Designing a nanobody against a DUF6318 protein

The target is a DUF6318 domain-containing protein from Micrococcaceae, possibly just one domain of it. The binder is a 123-residue nanobody.

Target sequence: MSCLSSATFSSVRPWTAVMALTMAVLLSGCQGGPAPSTQPSESSSTTASPATSAPVPTASATPSAPAVYKPADAKGKAENVPVPVMPELAKENSKAGLEAFIGYYYATLSYAYETGTTEKLLPLSSPTCALCTSLRKGIEASWKDGKWIAGATIRSATVEATFDPSASTQVAAIQVIQEPIEIRDRDGSLYQDPTGATNSASRAAMTFDDQRWLLVDLGLIR

Starting nanobody: QVQLQESGGGLVQAGGSLRLSCAASGRTSDIYAVGWFRQAPGKEREFVTAIIWDRGSTNYADSVKGRFTISRDNAKNTAYLQMNSLKPEDTAVYYCAGSQGPIIGVQEEFAYWGQGTQVTVSS

Predicted starting complex, target first:
Amino acid sequence: MSCLSSATFSSVRPWTAVMALTMAVLLSGCQGGPAPSTQPSESSSTTASPATSAPVPTASATPSAPAVYKPADAKGKAENVPVPVMPELAKENSKAGLEAFIGYYYATLSYAYETGTTEKLLPLSSPTCALCTSLRKGIEASWKDGKWIAGATIRSATVEATFDPSASTQVAAIQVIQEPIEIRDRDGSLYQDPTGATNSASRAAMTFDDQRWLLVDLGLIR
Amino acid sequence: QVQLQESGGGLVQAGGSLRLSCAASGRTSDIYAVGWFRQAPGKEREFVTAIIWDRGSTNYADSVKGRFTISRDNAKNTAYLQMNSLKPEDTAVYYCAGSQGPIIGVQEEFAYWGQGTQVTVSS
Repeated sequence: MSCLSSATFSSVRPWTAVMALTMAVLLSGCQGGPAPSTQPSESSSTTASPATSAPVPTASATPSAPAVYKPADAKGKAENVPVPVMPELAKENSKAGLEAFIGYYYATLSYAYETGTTEKLLPLSSPTCALCTSLRKGIEASWKDGKWIAGATIRSATVEATFDPSASTQVAAIQVIQEPIEIRDRDGSLYQDPTGATNSASRAAMTFDDQRWLLVDLGLIR
Repeated sequence: QVQLQESGGGLVQAGGSLRLSCAASGRTSDIYAVGWFRQAPGKEREFVTAIIWDRGSTNYADSVKGRFTISRDNAKNTAYLQMNSLKPEDTAVYYCAGSQGPIIGVQEEFAYWGQGTQVTVSS
């Protein structure tokens, strides 16, 4: 029973190795996209900062206050939660497309925890995925009778997929990080003791058809 | 596929004790938590207690706090429910259940269920 034979199968070992490699690759330059991205820029506007433009008619702009994201807490449900959008890359039958789909699945799952809205989550998995179904139903039950969820943010921190183009089913190992889960009753009190934060490994199995990935199995790796 | 098998139910007088066992087999690595639910005649199934498998942290329904204790033995893939100071109101079929997800007070999160064991508490 040396650590050599047991440790080689530990989900922790392959996970850390893949994490280091993928991190370096992503950092060095895959980000050639439309990265000019955001509106940089603002130094230029600061040269106009002596902002004598103070006399803007505030009356016309005031009535449409911008929507501001507010996370849930003991005082109420989350407000103005950004809706996850499936990236175009997640529609490709490729390793990168598979990884983008997993990111989208967990973003959509996080959105479902935060809003109780499972509509976008439901079509991402097959009924054969028992965990996918249980997660969705648990969220729906947790939002009944005026209850809401606070915290619970979940993400796929790293994804290790082999991607075999000749296989009909693809598999991946996922490092899943989730913040504590609080279920709040209508009056803001805790419905149950909070679930603690987790950092765990999961395995996923997926199929690709008609430009769409579908989760067919999801489970813990111990 | 996870299989759960309860044992230890029976008839006991009020004030007495029983210990239930839940043996898990199959893909037990899929289990996040093991819980106990109960269903009295004519009532809906209700949460009793759960234990998070890896961490050992527990949760109890208010009606059983201080009287019931959940524990587990990871080496045997078995959870235990020690029930003390039993009352006639504790009479029910007790179900062991296994969750794959983290919301352990909600039966919809539990994907795996045993067949149940009868507990009867006489006055």

The target's site combines helical residues (Tyr113 and the stretch from Ala130 to Ser142), strand residues such as Ile181, Ile183 and Leu220, and loop residues including Tyr191, Gln192 and Arg222. The nanobody starts with its CDR3 loop against the helical stretch and Ile181, while CDR1 and CDR2 hold the target's Arg222. Numbering is sequential along each chain, not by an antibody scheme. All structures and binding effects here are computed, not measured. Each mutant is made from the running best, initially the starting nanobody, and compared with it.

Would Asp54→Glu + Glu109→Gln be a step backward for this binder? Prediction: yes, binding worsens greatly. In CDR2, Asp54 forms a salt bridge with the target's Arg222, while Glu109 in CDR3 only grazes the helix. The swaps lengthen one acid and neutralize the other. No reliable pose emerges, so contacts cannot show which is responsible.

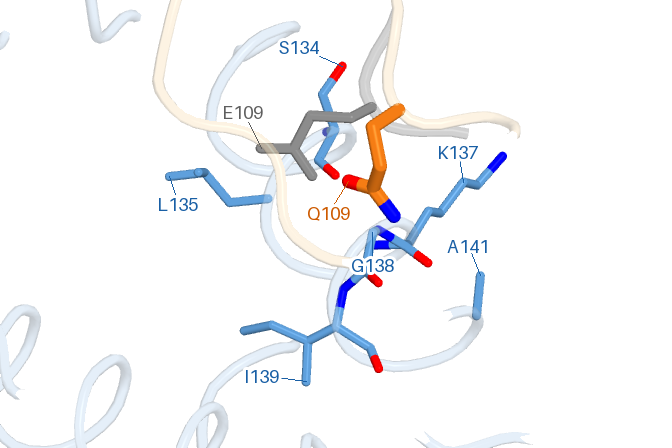
Glu109→Gln laid onto the earlier pose near the target's Ser134, Leu135 and Gly138, with the old side chain gray, the new one orange and target residues blue. Only one of the repeated predictions is pictured each time, with dashes for its possible hydrogen bonds; the text counts only contacts that most of the models share.

Does the Ile31→Leu + Gln100→Leu mutant weaken or strengthen association with the target? Prediction: it strengthens it greatly. In CDR3, Leu100 gives up glutamine's hydrogen bond to the target's Leu131 backbone and packs against both Ala130 and Leu131, a nonpolar patch that plausibly suits leucine. CDR1 position 31 keeps its backbone hydrogen bond to the target's Arg222. Both swaps enter the running best.

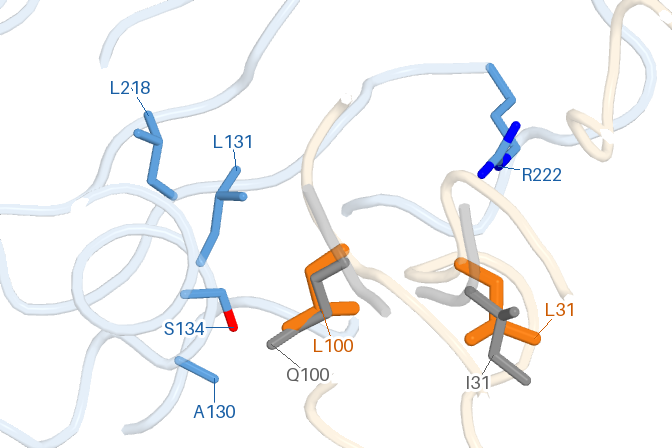
Gln100→Leu and Ile31→Leu with the target's Ala130, Leu131 and Arg222.

Is it correct to say that Ile103→Thr + Glu108→Gln outperforms the running best? Prediction: incorrect; it falls far short. Beforehand, CDR3's Ile103 rests on the target's Tyr113 and Ile181, and Glu108 on its Lys137 and Ala141. Losing nonpolar bulk or a negative charge beside lysine could each hurt, but the mutant has no dependable pose to inspect.

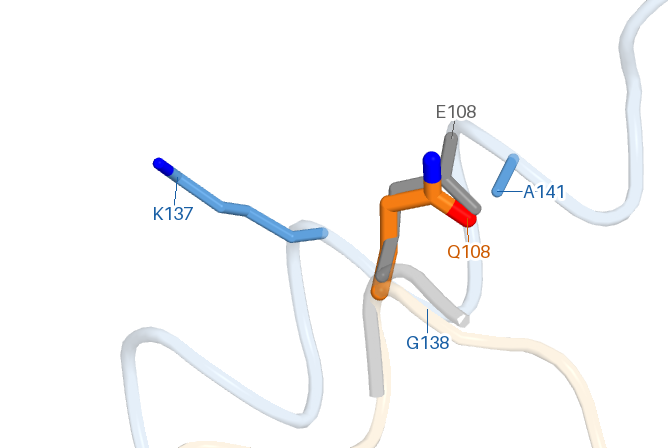
Glu108→Gln with the target's Lys137, Gly138 and Ala141.

Would Leu100→Gln + Val106→Met set the binder back? Prediction: yes, by a wide margin. The pose shifts, and the restored Gln100 has no lasting contact where leucine covered the target's Ala130 and Leu131. CDR3 position 106 trades light contact around the target's Ser142 and Tyr191 for light contact around Leu135 and Gln178. The binder's Ile103 also leaves the target's Ile181.

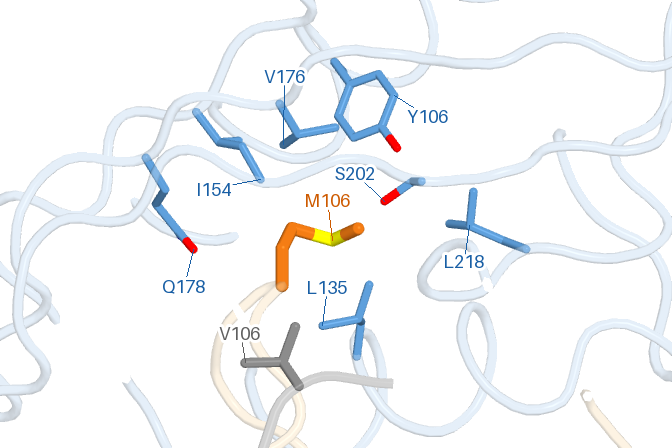
Val106→Met near the target's Leu135, Ile154 and Gln178, with the old binder laid onto the new pose.

Does Pro102→His + Ile104→Val loosen or tighten the association? Prediction: it loosens it sharply. In CDR3, Pro102 packs on the target's Ile181; histidine instead hydrogen-bonds to Gln178 and Thr195 and lies against Thr198. Position 104 stays marginal, brushing the target's Thr195 instead of Gln192. The new bonds may not repay the loss of proline's rigidity and nonpolar contact.

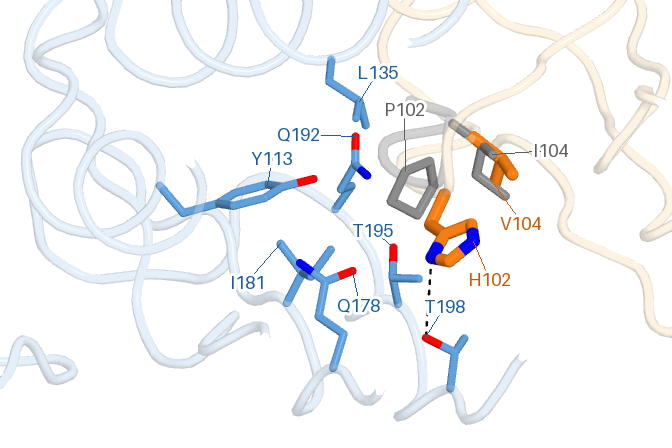
Pro102→His and Ile104→Val with the target's Gln178, Ile181, Thr195 and Thr198.

Is it fair to say that Gly101→Leu + Val106→His beats the running best? Prediction: no; it does far worse. CDR3's Gly101 skims the target's Leu131 and Leu135, and Val106 sits loosely near its Ser142 and Tyr191. Larger side chains might crowd the loop, but without a credible pose this remains a guess.

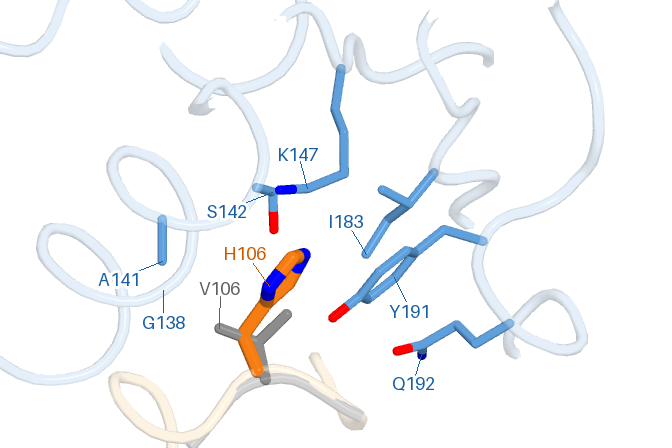
Val106→His laid onto the earlier pose near the target's Ser142, Ile183 and Tyr191.

Would Asp54→Asn + Ile103→Asn be a step backward? Prediction: no, more like standing still. Neutral Asn54 loses the salt bridge to the target's Arg222. Asn103 leaves the target's Tyr113 but stays on Ile181 and hydrogen-bonds to Ser142 and Gln192, while the binder's Pro102 slips off Ile181. The new bonds may offset the losses. Neither swap is kept.

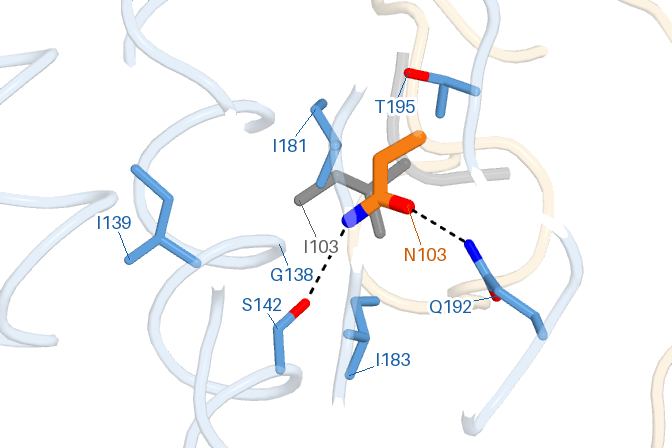
Ile103→Asn with the target's Ser142, Ile181 and Gln192.

Does Asp30→Ala + Asn59→Pro weaken or strengthen binding? Prediction: it weakens it greatly. CDR1 position 30 loses its faint contact with the target's Arg222, and in CDR2 Pro59 presses on the target's Asp193 and Thr195, where asparagine only brushed Asp193. The pose shifts: the binder's Trp53, Ser57 and Tyr60 gain contacts, but Pro102 and Ile103 both leave the target's Ile181, apparently a poor exchange.

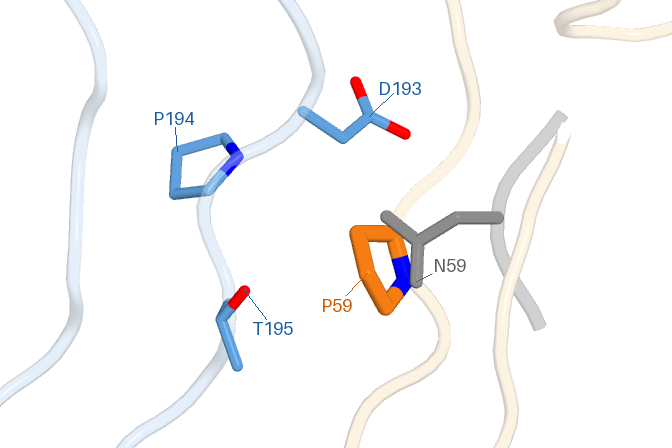
Asn59→Pro with the target's Asp193, Pro194 and Thr195.

Is it correct that Leu100→Phe + Val106→Leu outperforms the running best? Prediction: incorrect; it underperforms badly. Phe100 covers the target's Ala130 and Leu131 just as leucine does, and Leu106 turns valine's light touch into packing on the target's Ala141, Ser142 and Tyr191. The contacts do not explain the drop.

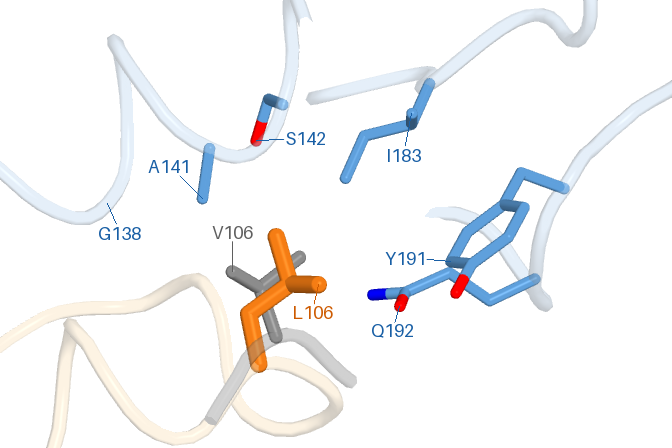
Val106→Leu with the target's Ala141, Ser142 and Tyr191.

Would Glu109→Met + Phe110→Tyr move the binder backward? Prediction: no, it is a step forward. Where glutamate merely grazes the helix, Met109 packs on the target's Ser134 and Leu135; a flexible, uncharged side chain probably suits that surface better. Its CDR3 neighbour at 110 has no stable target contact either way, and Ile103 loses the target's Ile181. Both swaps join the running best.

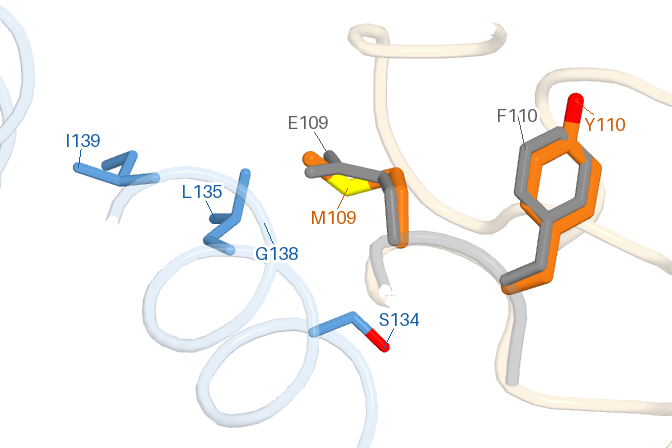
Glu109→Met and Phe110→Tyr with the target's Ser134, Leu135 and Gly138.

Does Leu100→Ile + Ile103→Met weaken or strengthen the association? Prediction: it weakens it. Position 100 adds the target's Ser134 to its contacts, and position 103 extends from the target's Tyr113 and Ile139 to Leu135, Gly138 and Ile181. Elsewhere, the binder's Asn59 and Lys65 engage the target's Asp193, while CDR1's Arg27 loses its salt bridge to the target's Asp217. These mostly added contacts offer no clear explanation.

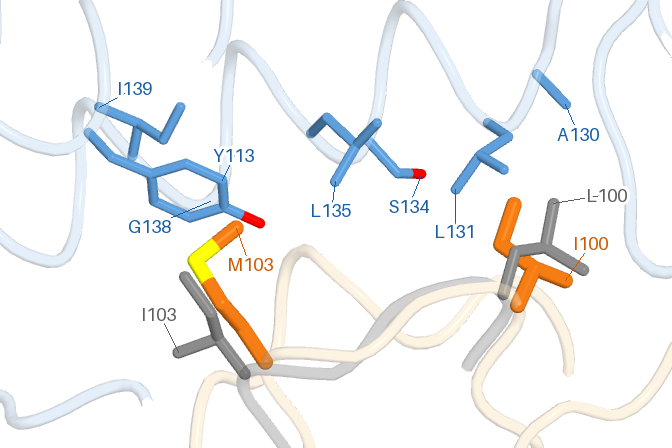
Ile103→Met and Leu100→Ile with the target's Tyr113, Leu131, Ser134 and Ile139.

Is it accurate to say that Arg27→Asp + Val106→Asn surpasses the running best? Prediction: no; it underperforms. Reversing the charge at 27 removes a possible repulsion from the target's Arg203, but also the salt bridge to Asp217, leaving no steady partner. Asn106 replaces packing on the target's Gly138 with a hydrogen bond to its backbone. New bonds to the target's Asp193 and Thr195 seemingly fail to compensate, as the binder's Gly105 and Glu108 also lose their holds on Gln192 and Ala141.

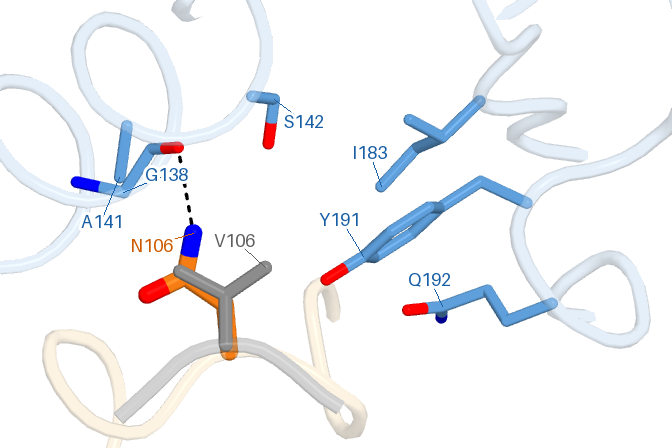
Val106→Asn with the target's Gly138, Ala141 and Ser142.

Would Gly101→Ile + Ile103→Ser be a setback? Prediction: yes, a large one. Ile101 packs on the target's Leu131, Ser134 and Leu135, where glycine only skims Leu131, and may displace the binder's Met109, which moves off Ser134 and Leu135. Small Ser103 gives up isoleucine's packing on the target's Tyr113 and Ile139, and the binder's Glu108 leaves the target's Lys137.

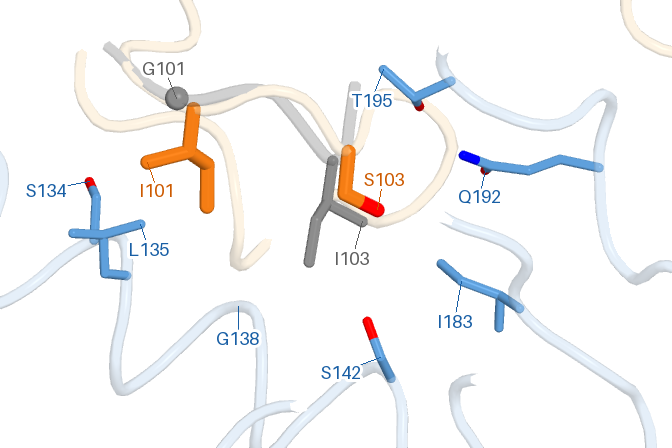
Ile103→Ser and Gly101→Ile with the target's Ser134, Leu135, Ser142 and Ile183.

Does Ile103→Leu + Val106→Ile loosen or tighten binding? Prediction: it tightens it. Leu103 keeps the target's Tyr113 and Ile139 and adds Gly138 and Ile183. Ile106, one carbon larger than valine, reaches beyond the target's Gly138 to Ser142, Ile183 and Tyr191. Together they seem to fill the largely nonpolar space between helix and strand more snugly. The running best takes both swaps.

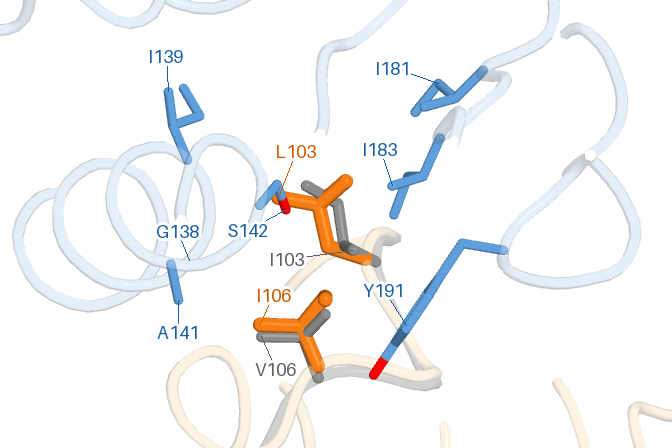
Ile103→Leu and Val106→Ile with the target's Gly138, Ile139, Ile183 and Tyr191.

Is it correct that Tyr32→Trp + Tyr112→Phe outperforms the running best? Prediction: incorrect; performance is on par. In CDR1, the larger Trp32 turns light contact with the target's Thr198 and Leu220 into packing, while CDR3 position 112 loses a faint touch on the target's Ala130. The binder's Leu103 trades the target's Ile183 for Ile181. These changes may cancel, and neither swap is kept.

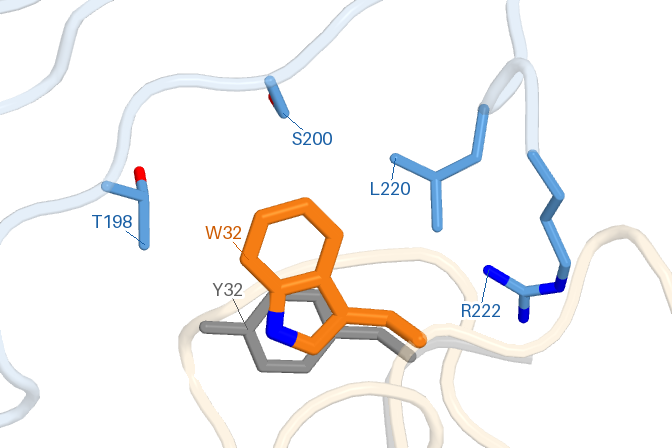
Tyr32→Trp with the target's Thr198, Leu220 and Arg222.

Would Leu103→Phe + Ile104→Glu be a step backward? Prediction: yes, binding worsens greatly. Phe103 keeps the target's Tyr113 and Ile183 but exchanges Gly138 and Ile139 for Ile149 and Ile181. Glu104 hydrogen-bonds to the target's Thr195, where isoleucine only brushed Gln192. A poorly fitting ring or a partly buried charge could be the cost, though the contacts do not settle it.

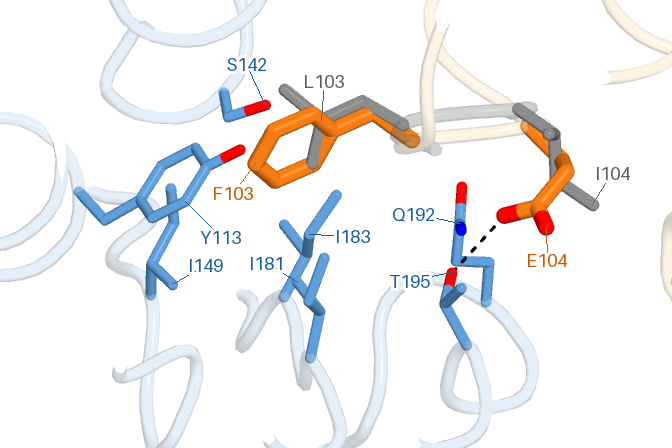
Leu103→Phe and Ile104→Glu with the target's Tyr113, Ile149, Ile181 and Thr195.

Does Val34→Ile + Gly105→Leu weaken or strengthen the association? Prediction: it does neither. CDR1 position 34 has no regular target contact before or after. In CDR3, Leu105 replaces glycine's backbone hydrogen bond to the target's Gln192 with packing on Tyr191 and Gln192, and Leu103 gains the target's Ile181. The trade appears even, and the running best stands.

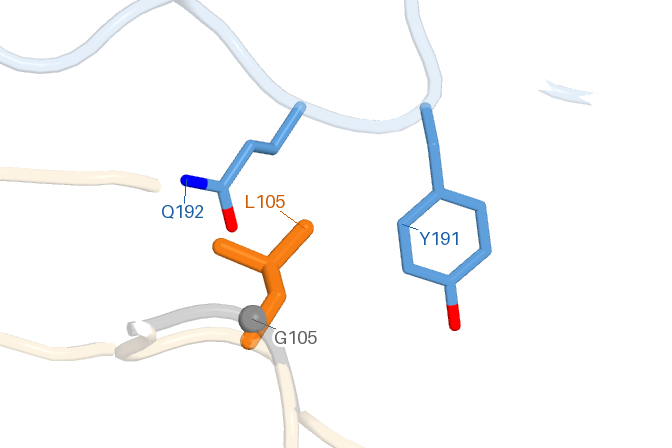
Gly105→Leu with the target's Tyr191 and Gln192.

The best design overall carries Ile31→Leu + Gln100→Leu + Ile103→Leu + Val106→Ile + Glu109→Met + Phe110→Tyr. It is predicted to bind far better than the start, with a confidently modelled interface.

Final nanobody: QVQLQESGGGLVQAGGSLRLSCAASGRTSDLYAVGWFRQAPGKEREFVTAIIWDRGSTNYADSVKGRFTISRDNAKNTAYLQMNSLKPEDTAVYYCAGSLGPLIGIQEMYAYWGQGTQVTVSS

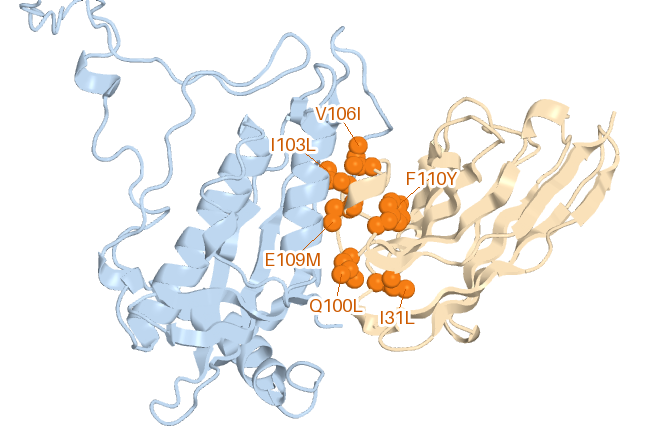
The whole final complex, with the target pale blue, the binder pale orange and side chains that differ from the start as orange spheres.

What does this target want from a binder? The predictions favor medium-sized nonpolar side chains in CDR3: Leu100 on the target's Ala130 and Leu131, Pro102 on Ile181, Leu103 among Tyr113, Ile139 and Ile183, Ile106 against Ser142 and Tyr191, and Met109 on Ser134 and Leu135. Around that core, the favored design places Glu108 against the target's Lys137, pairs Asp30 and Asp54 with its Arg203 and Arg222, and holds Arg222 through the backbone at 29 and 31 as well.

The predictions disfavor mutants with bulk at Gly101, aromatic rings at 100, 102, 103 or 106, or serine or threonine at 103. Polarity there is not ruled out, since a mutant with a hydrogen-bonding Asn103 holds level. Because swaps come in pairs, these single-position preferences remain inferences, and extra contacts alone do not guarantee better predicted binding.